# Fitting a minibinder to the helical face of a YHS domain protein

How does a small protein grip a surface that offers mostly short hydrocarbon side chains, with a few polar groups around the rim? It must cover the nonpolar patch closely while leaving the polar groups a partner or access to water. The target posing this problem is a YHS domain-containing protein from Nitrospira, possibly one domain of a longer chain, and the binder has 64 residues.

Target: MMEVFRRWVKVSVGISLLVGASLTLAGPAESGQFYERHGVAIDGFDPVAYFEDHKAVKGLPSLSHVYKGSTFLFASPAHLAVFVQTPERFTPQFGGFCAYGVAEGVKAAIAGDIWEVVEGKLYLNHDSMVQAKWKTGRSALLRAAQAKWPEVESSADVYP

Starting binder: MYDTRERREPRDDGSIRTRYYVLVTRPDEPEPTYVLVLADVRDGEPPRFRATPGRRYREEDLAR

In silico complex, binder last:
Amino acid sequence: MMEVFRRWVKVSVGISLLVGASLTLAGPAESGQFYERHGVAIDGFDPVAYFEDHKAVKGLPSLSHVYKGSTFLFASPAHLAVFVQTPERFTPQFGGFCAYGVAEGVKAAIAGDIWEVVEGKLYLNHDSMVQAKWKTGRSALLRAAQAKWPEVESSADVYP
Amino acid sequence: MYDTRERREPRDDGSIRTRYYVLVTRPDEPEPTYVLVLADVRDGEPPRFRATPGRRYREEDLAR
């Protein structure tokens, strides 16, 4: 009685674990060339708003454009129009991954409200503590990030 | 910030189409031109926006 039950449980557990695990992890971590969260580039923040409004602004799901395999969202039709014409003006440096993280040789997640524009370039970072470290050592960290980005760009691993 | 002109038209399916003509300057072009974004809105539904293909409009094109 007990031995028959133990064999049945072993077979069931093995099959169930393999099937269940794959479904929950199937979401694309990197479906395009930019950091994505919730299926959109840079967590749905409008890339134009950083430059034009000097603010972090969430875009609308209905105002979208696919660029280099990533879906960007916009807060207005005007921002959508100008992005489509010159996307390279507004896309974040280092694929929109944490700039500090790239300087450390890794891809890391960002918060879309942790940003700065320096000399016409958008940099995003993970959180306010990382942003403070980035600002304190910007010159050296930027040089390090630029040097490491060609190798880091191809990495599939993204730190949360 | 961007010069934008709007034209609205009712459609046969009960939606309203808004044409957004947005004045844009490209780095490789000396003259600004208008780019079209379409919005289709029906009561009770979220707006549907799309950028058009790379067609460009000048001021005289909008006067029609």

The site centers on the target's helical residues P77, A78, L80, A81, V82, V84 and Q85. Target E52 belongs to another helix, and target S62 and L63 lie where a loop joins a strand. The binder meets this surface with its second and third strands and several loops.

Nothing here is measured: the structures are computed, and each binding change reflects how a structure prediction model rates that variant's interface. Every edit is to the binder. Each variant is built on, and compared with, the best design so far, called the incumbent.

## The central helix and its rim

Q: Binder V22, on the second strand, rests on target A78 and A81, while V24, in the following loop, contacts target V82 and Q85. What do V22A and V24Q do together?

A: They are predicted to be strongly deleterious, and the starting design remains the incumbent. No reliable pose emerges, so there are no new contacts to read. Alanine may leave a gap over the target's alanines, and glutamine puts a polar amide beside a valine. Either could be responsible.

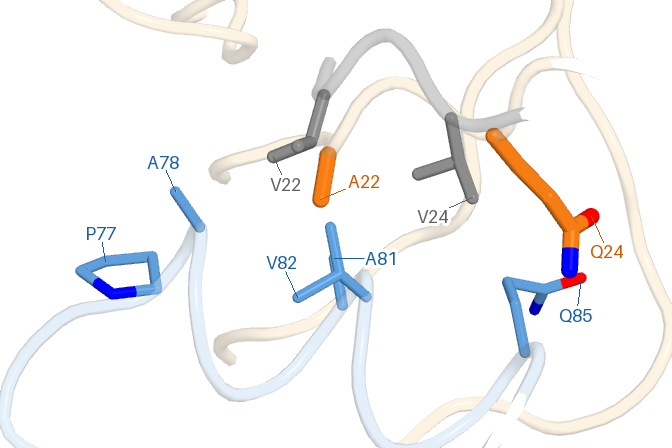
V22A and V24Q, laid onto the earlier pose near target A78, A81, V82 and Q85, with old side chains gray, new ones orange and target residues blue. Throughout, dashed lines are the polar contacts of just the one model drawn; the text follows the consensus of the predictions, so the two can differ.

Q: Binder loop residue Y2 hydrogen bonds to target E52 and packs against it and target A78, H79 and V82. Its neighbor D3 has no lasting target contact. How does Y2H with D3E fare?

A: This is a better predicted binder and becomes the incumbent. H2 keeps the hydrogen bond and the packing on target E52 and V82, giving up A78 and H79, while E3 stays off the target. A smaller ring that can still donate to a carboxylate may fit this rim more easily, although D3E could contribute indirectly.

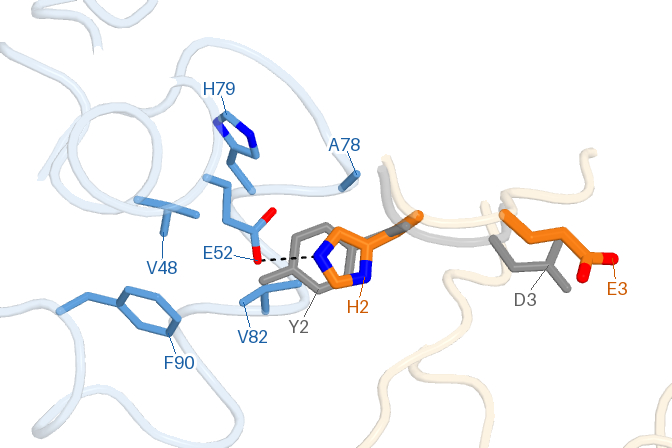
Y2H and D3E, with target E52, A78, H79 and V82.

Q: Binder Y20, on the second strand, lies against target P77, and loop residue D61 makes no consistent contact. What follows from Y20H and D61E?

A: The pair is predicted to be beneficial, and both edits are carried forward. H20 still covers target P77, and E61 finds no partner. A backbone hydrogen bond between binder F49 and target S62, present at the start but missing from the previous incumbent, returns. Aromatic rings pair well with proline, and the smaller one may let the binder settle differently, but neither edit is tested alone.

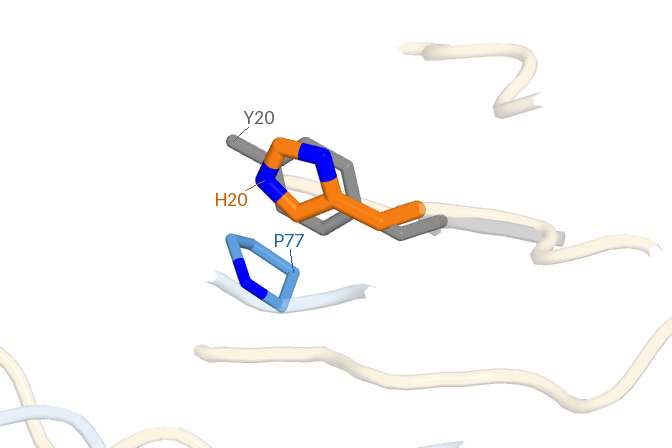
Y20H beside target P77.

## The loops facing target S62 and Q85

Q: In the binder's loops, P47 packs against target S62 and R56 hydrogen bonds to target Q85. What is the effect of P47L with R56K?

A: The variant is a much poorer predicted binder and is set aside. L47 has no stable contact and K56 only grazes target Q85. Binder F49 picks up target P77, while V37 loses target L80. Lysine keeps the charge but lacks arginine's reach and multiple donor groups, and leucine removes proline's restraint on the loop. Both plausibly loosen the edges.

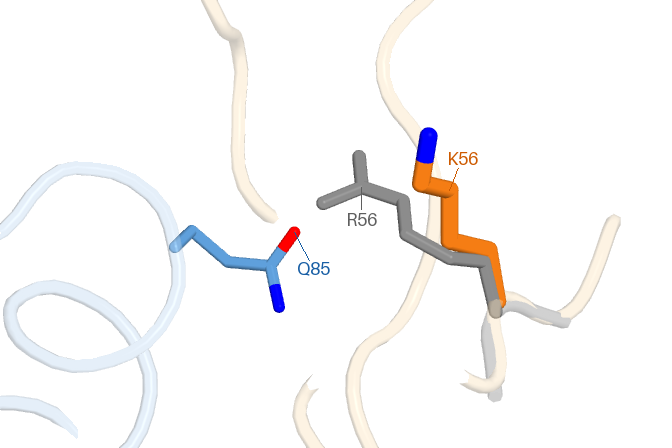
R56K near target Q85, with the old binder laid onto the new pose.

Q: Binder V24 now only brushes target V82 and Q85. F49 packs on target S62 and L63 and makes the backbone hydrogen bond to S62. What happens with V24L and F49Y?

A: The prediction is strongly deleterious, so the incumbent stands. L24 packs on target Q85. Y49 contacts target S62, L63 and P77, but its backbone bond is gone, as is the bond from binder R56 to target Q85. The added hydroxyl may shift the loop out of register, though this pair alone cannot assign the blame.

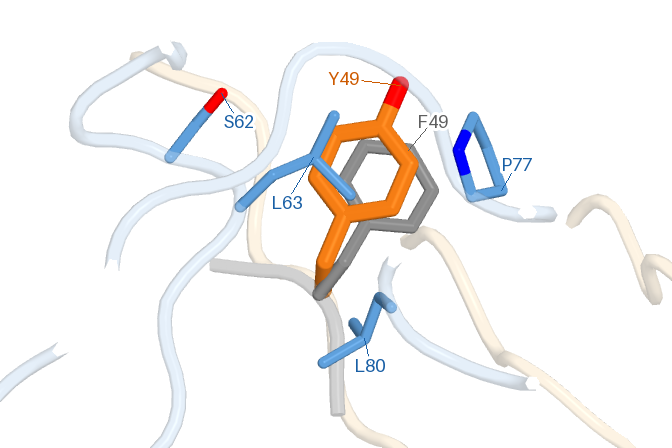
F49Y among target S62, L63, P77 and L80.

## The nonpolar patch and its neighbors

Q: Binder V22 sits over target A78 and A81, and loop residue A51 touches target L80 and V84. What results from V22Y and A51H?

A: A far poorer predicted binder results, and neither edit is kept. The model cannot place it with confidence. Both edits put bulky rings with polar atoms where small side chains meet the helix, so crowding is a reasonable guess.

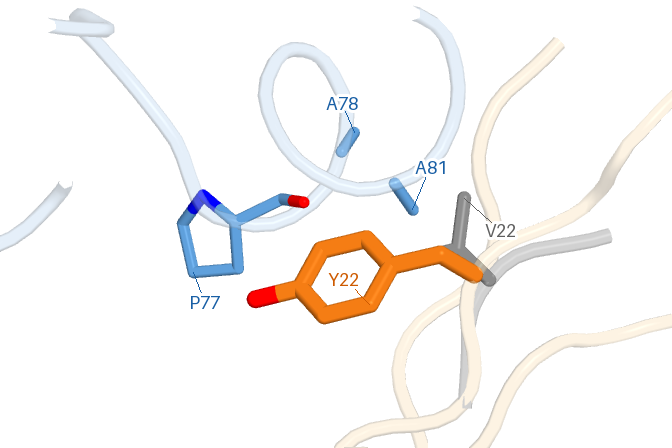
V22Y, laid onto the earlier pose near target P77, A78 and A81.

Q: Binder V37, on the third strand, contacts target P77, L80 and A81, while loop residue R26 skims target Q85. How do R26L and V37W perform?

A: Together they are predicted to be severely deleterious and are dropped. Again there is no dependable pose. Tryptophan is probably too large for a spot where valine already meets three residues, although losing the arginine may also matter.

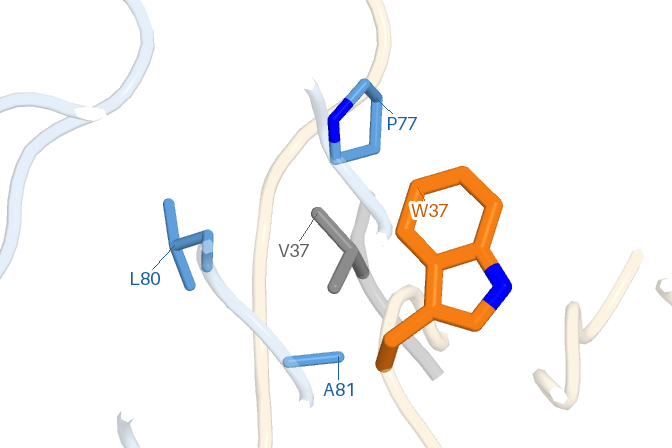
V37W with target P77, L80 and A81.

Q: Binder H2 hydrogen bonds to target E52 and packs on E52 and V82. A63, near the binder's end, has no regular contact. What about H2F with A63D?

A: Predicted binding is much poorer, and the incumbent holds. F2 spreads over target E52, A78, H79 and V82 but cannot donate a side-chain hydrogen bond, and D63 stays off the interface. Broader packing seems not to compensate for leaving the carboxylate without its partner, though the new charge at position 63 is an unseparated factor.

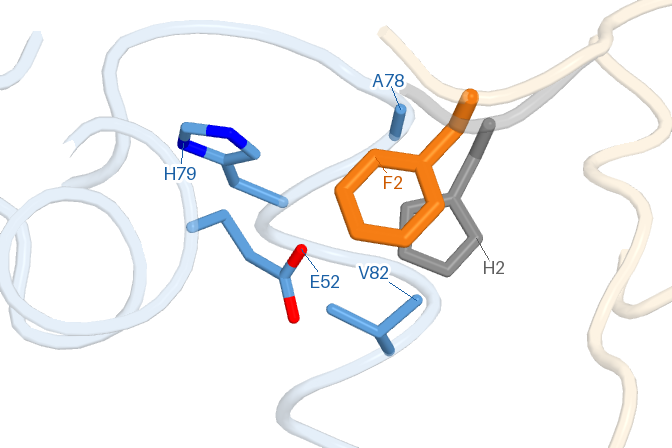
H2F with target E52, A78, H79 and V82.

Q: Binder R26 is in marginal contact with target Q85, and A51 rests on target L80 and V84. What comes of R26Q and A51I?

A: The combination is predicted to be highly deleterious and is discarded. Q26 is just as marginal, and I51 adds target A81 to its contacts. However, binder V37 loses A81, and F49 loses its backbone bond to target S62. The branched isoleucine may act as a wedge, gaining a contact at its neighbors' expense.

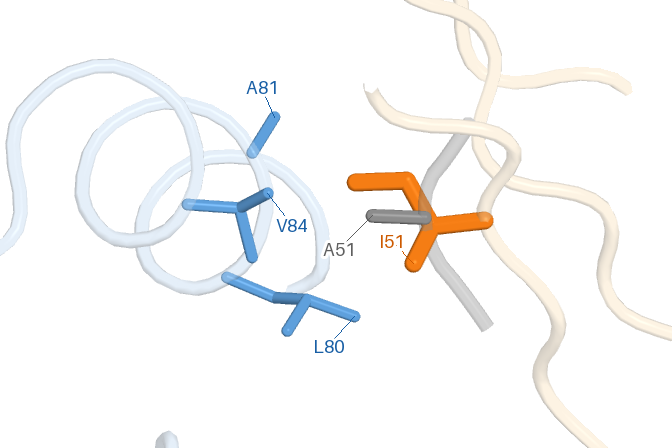
A51I against target L80, A81 and V84.

Q: Binder H2 supplies the hydrogen bond to target E52, and V24 lightly touches target V82 and Q85. How does H2L with V24N compare?

A: It is a far poorer predicted binder and goes no further. L2 packs on target E52, A78 and V82 without the bond, and N24 packs on V82. The backbones of binder T52 and G54 now bond to target Q85, while F49 gains target P77 but loses its bond to target S62. The new bonds apparently cannot offset the lost ones, and asparagine may be a poor neighbor for valine.

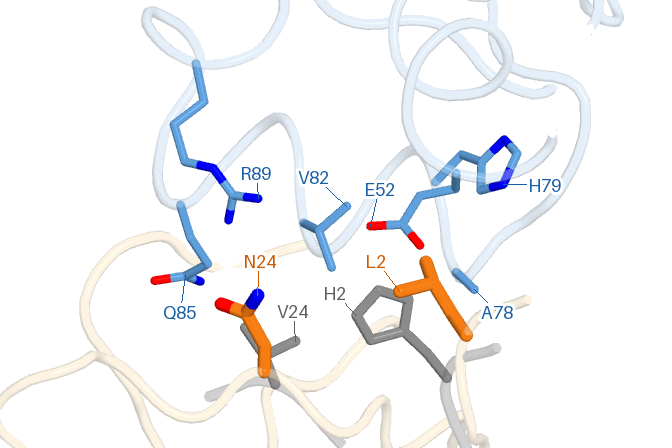
H2L and V24N, with target E52, A78, V82 and Q85.

## The strand edge and flanking contacts

Q: Binder H20 packs on target P77, and P47 on target S62. What do H20Q and P47A bring?

A: They are predicted to be deleterious, though not drastically, and the incumbent is retained. Q20 still meets target P77, but A47 hardly reaches target S62. Binder H2 gains target A78, R56 gains packing on target Q85, and V37 loses target L80. Replacing two rings with more flexible residues may make the fit less well defined.

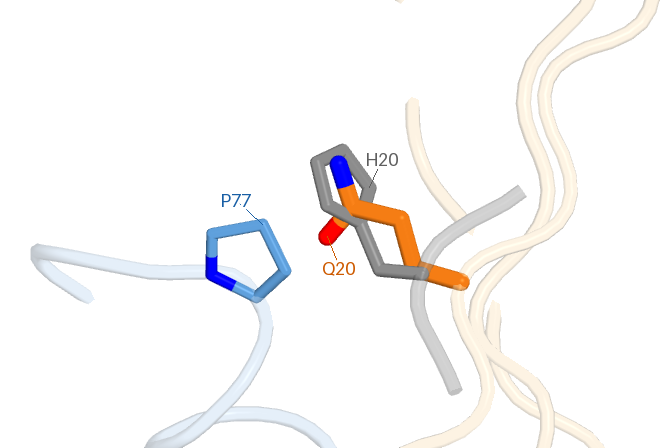
H20Q beside target P77.

Q: Binder V24 sits at the fringe of target V82 and Q85, while F49 packs on target S62 and L63 and bonds to the S62 backbone. What is the outcome of V24E with F49Y?

A: The outcome is a much poorer predicted binder, which is not kept. E24 forms a salt bridge with target R89, the binder's G54 backbone bonds to target Q85, and H2 gains target A78. Yet Y49 again touches target P77 and lacks the backbone bond, R56 loses its bond to Q85, and V37 leaves target L80. The recurring pattern casts suspicion on the tyrosine, and the salt bridge does not rescue it.

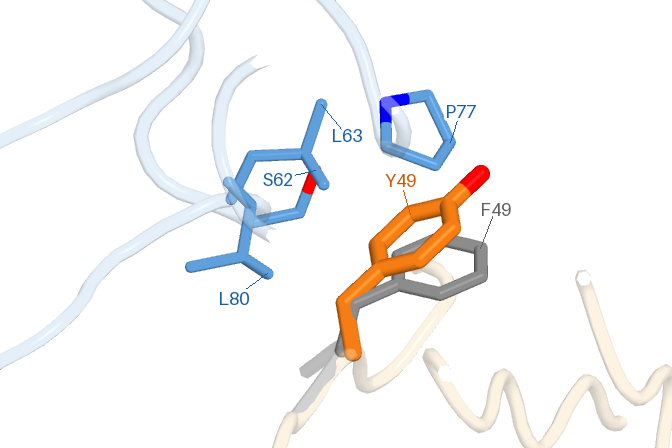
F49Y with target S62, L63, P77 and L80.

Q: Two binder loop arginines make only glancing contacts, R26 with target Q85 and R48 with target S62. What happens with R26A and R48W?

A: The edits are predicted to be strongly deleterious and are left behind. A26 has no steady contact, W48 still only grazes target S62, and binder F49 gains target P77. These small changes do not explain the loss. The arginines may matter through charge or the binder's own fold.

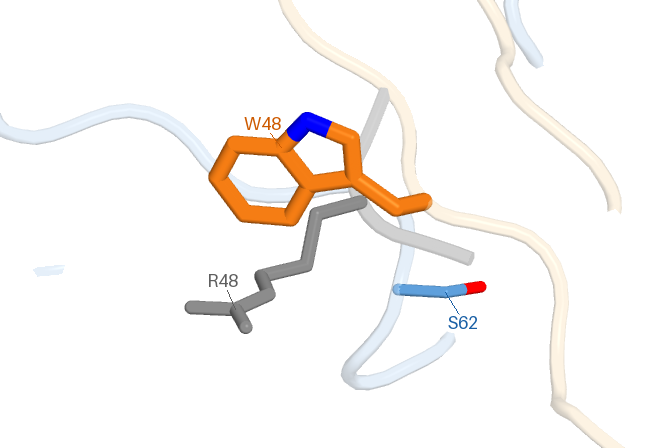
R48W near target S62.

Q: Binder P47 and F49 both pack on target S62, and F49 also covers target L63 and makes the backbone bond. How do P47L and F49V fare?

A: This variant is a far poorer predicted binder, leaving the incumbent in place. L47 loses its contact, and V49 keeps only the packing on target S62, which binder P46 now also touches. Valine is probably too short to cover target L63, and without proline the loop may slip.

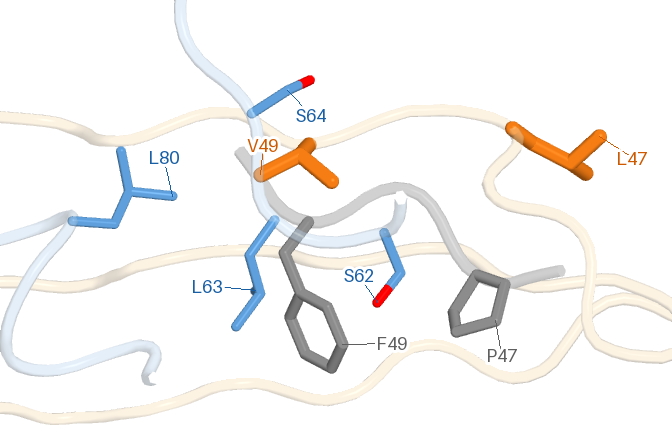
F49V and P47L, with target S62, L63, S64 and L80.

Q: Binder V22 covers target A78 and A81, and F49 packs on target S62 and L63, with its backbone bonded to S62. What do V22F and F49Y produce?

A: Their predicted effect is heavily deleterious, and neither is adopted. F22 extends to target P77, while binder H20 and V37 both lose that proline and H2 stops packing on target E52. Y49 again reaches P77 and lacks the backbone bond. Binder R26 and R56 gain packing on target T86 and Q85, respectively. The two larger side chains appear to displace established contacts.

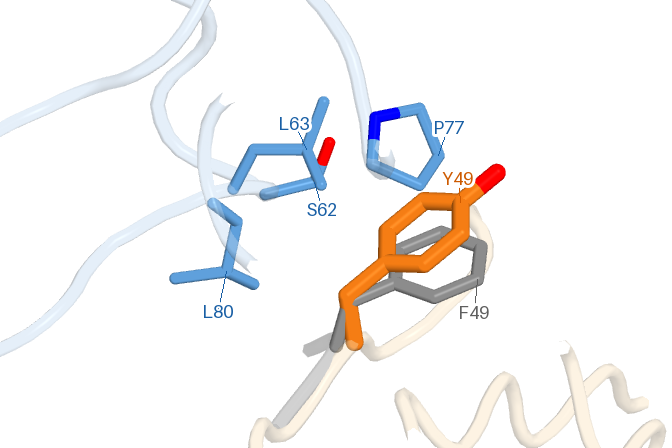
F49Y near target S62, L63, P77 and L80.

## The loops around target V82

Q: Binder V24 makes scant contact with target V82 and Q85, and its loop neighbor T25 has no persistent contact. What is the effect of V24L with T25P?

A: The pair is predicted to be beneficial and gives a new incumbent. L24 packs on target A81 and V82, while P25 stays off the target. Binder H2 gains target A78, and A51 loses target L80. Leucine's extra reach likely fills space over the helix, perhaps helped by proline stiffening the loop. This further suggests that F49Y was the liability when paired with V24L.

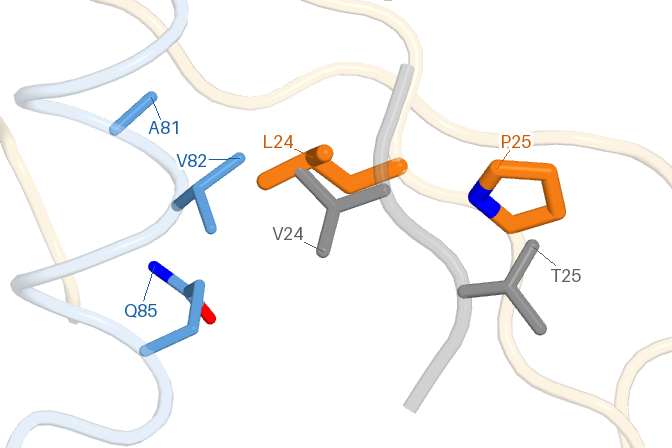
V24L and T25P, with target A81, V82 and Q85.

Q: Binder H2 bonds to target E52 and packs on E52, A78 and V82, whereas loop residue D28 has no sustained contact. What follows from H2Y and D28G?

A: The variant is a much poorer predicted binder and is not adopted. Y2 keeps the bond and adds target H79, restoring its starting contacts, and G28 has no steady contact. The contacts alone do not explain the drop. It agrees with a preference for the smaller histidine, but glycine could also loosen its loop.

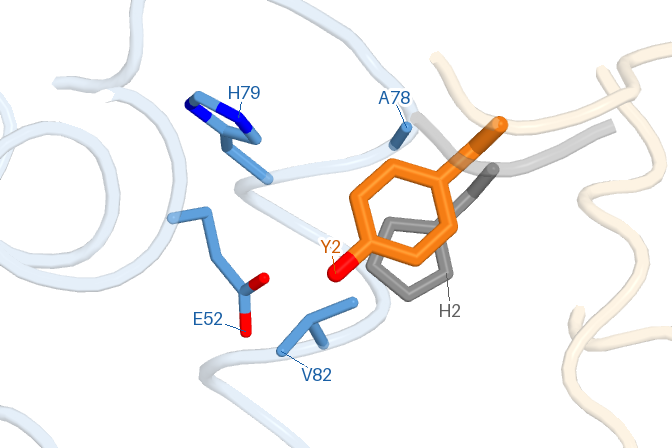
H2Y with target E52, A78, H79 and V82.

## The whole interface

The best design carries Y2H, D3E, Y20H, V24L, T25P and D61E. It is a far better predicted binder than the start, and its interface is modelled with confidence.

Final binder: MHETRERREPRDDGSIRTRHYVLLPRPDEPEPTYVLVLADVRDGEPPRFRATPGRRYREEELAR

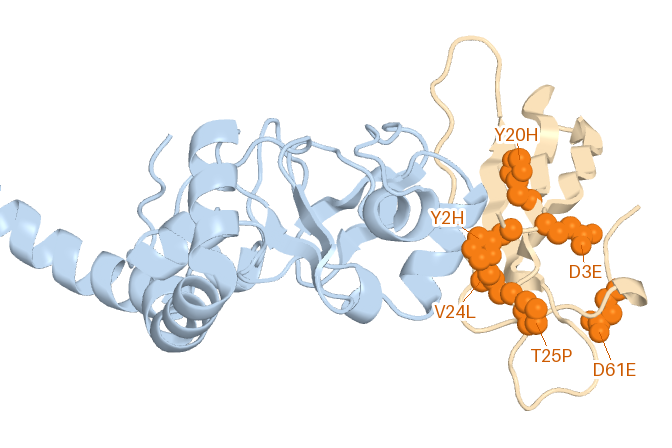
The final complex, with the target pale blue, the binder pale orange and side chains that differ from the start shown as orange spheres.

Because the edits come in pairs, preferences at single positions remain inferences. The predictions favor compact nonpolar side chains over the target helix: binder V22, V35 and V37 surround target A81, L24 reaches target A81 and V82, and A51 and P53 meet target V84. At the rim, they favor binder H2 as a small hydrogen bond donor to target E52, H20 against target P77, and R56 bonded to target Q85. Binder P47 and F49 hold the edge at target S62 and L63, where phenylalanine is the only residue tried at position 49 that keeps the backbone bond.

The predictions argue against bulkier side chains at binder positions 22, 37 and 51, alanine at 22, polar residues at 24, and replacing H2, R26, P47 or F49. Above all, they favor a close fit that preserves the hydrogen bonds at the edges over extra contacts gained at a neighbor's expense.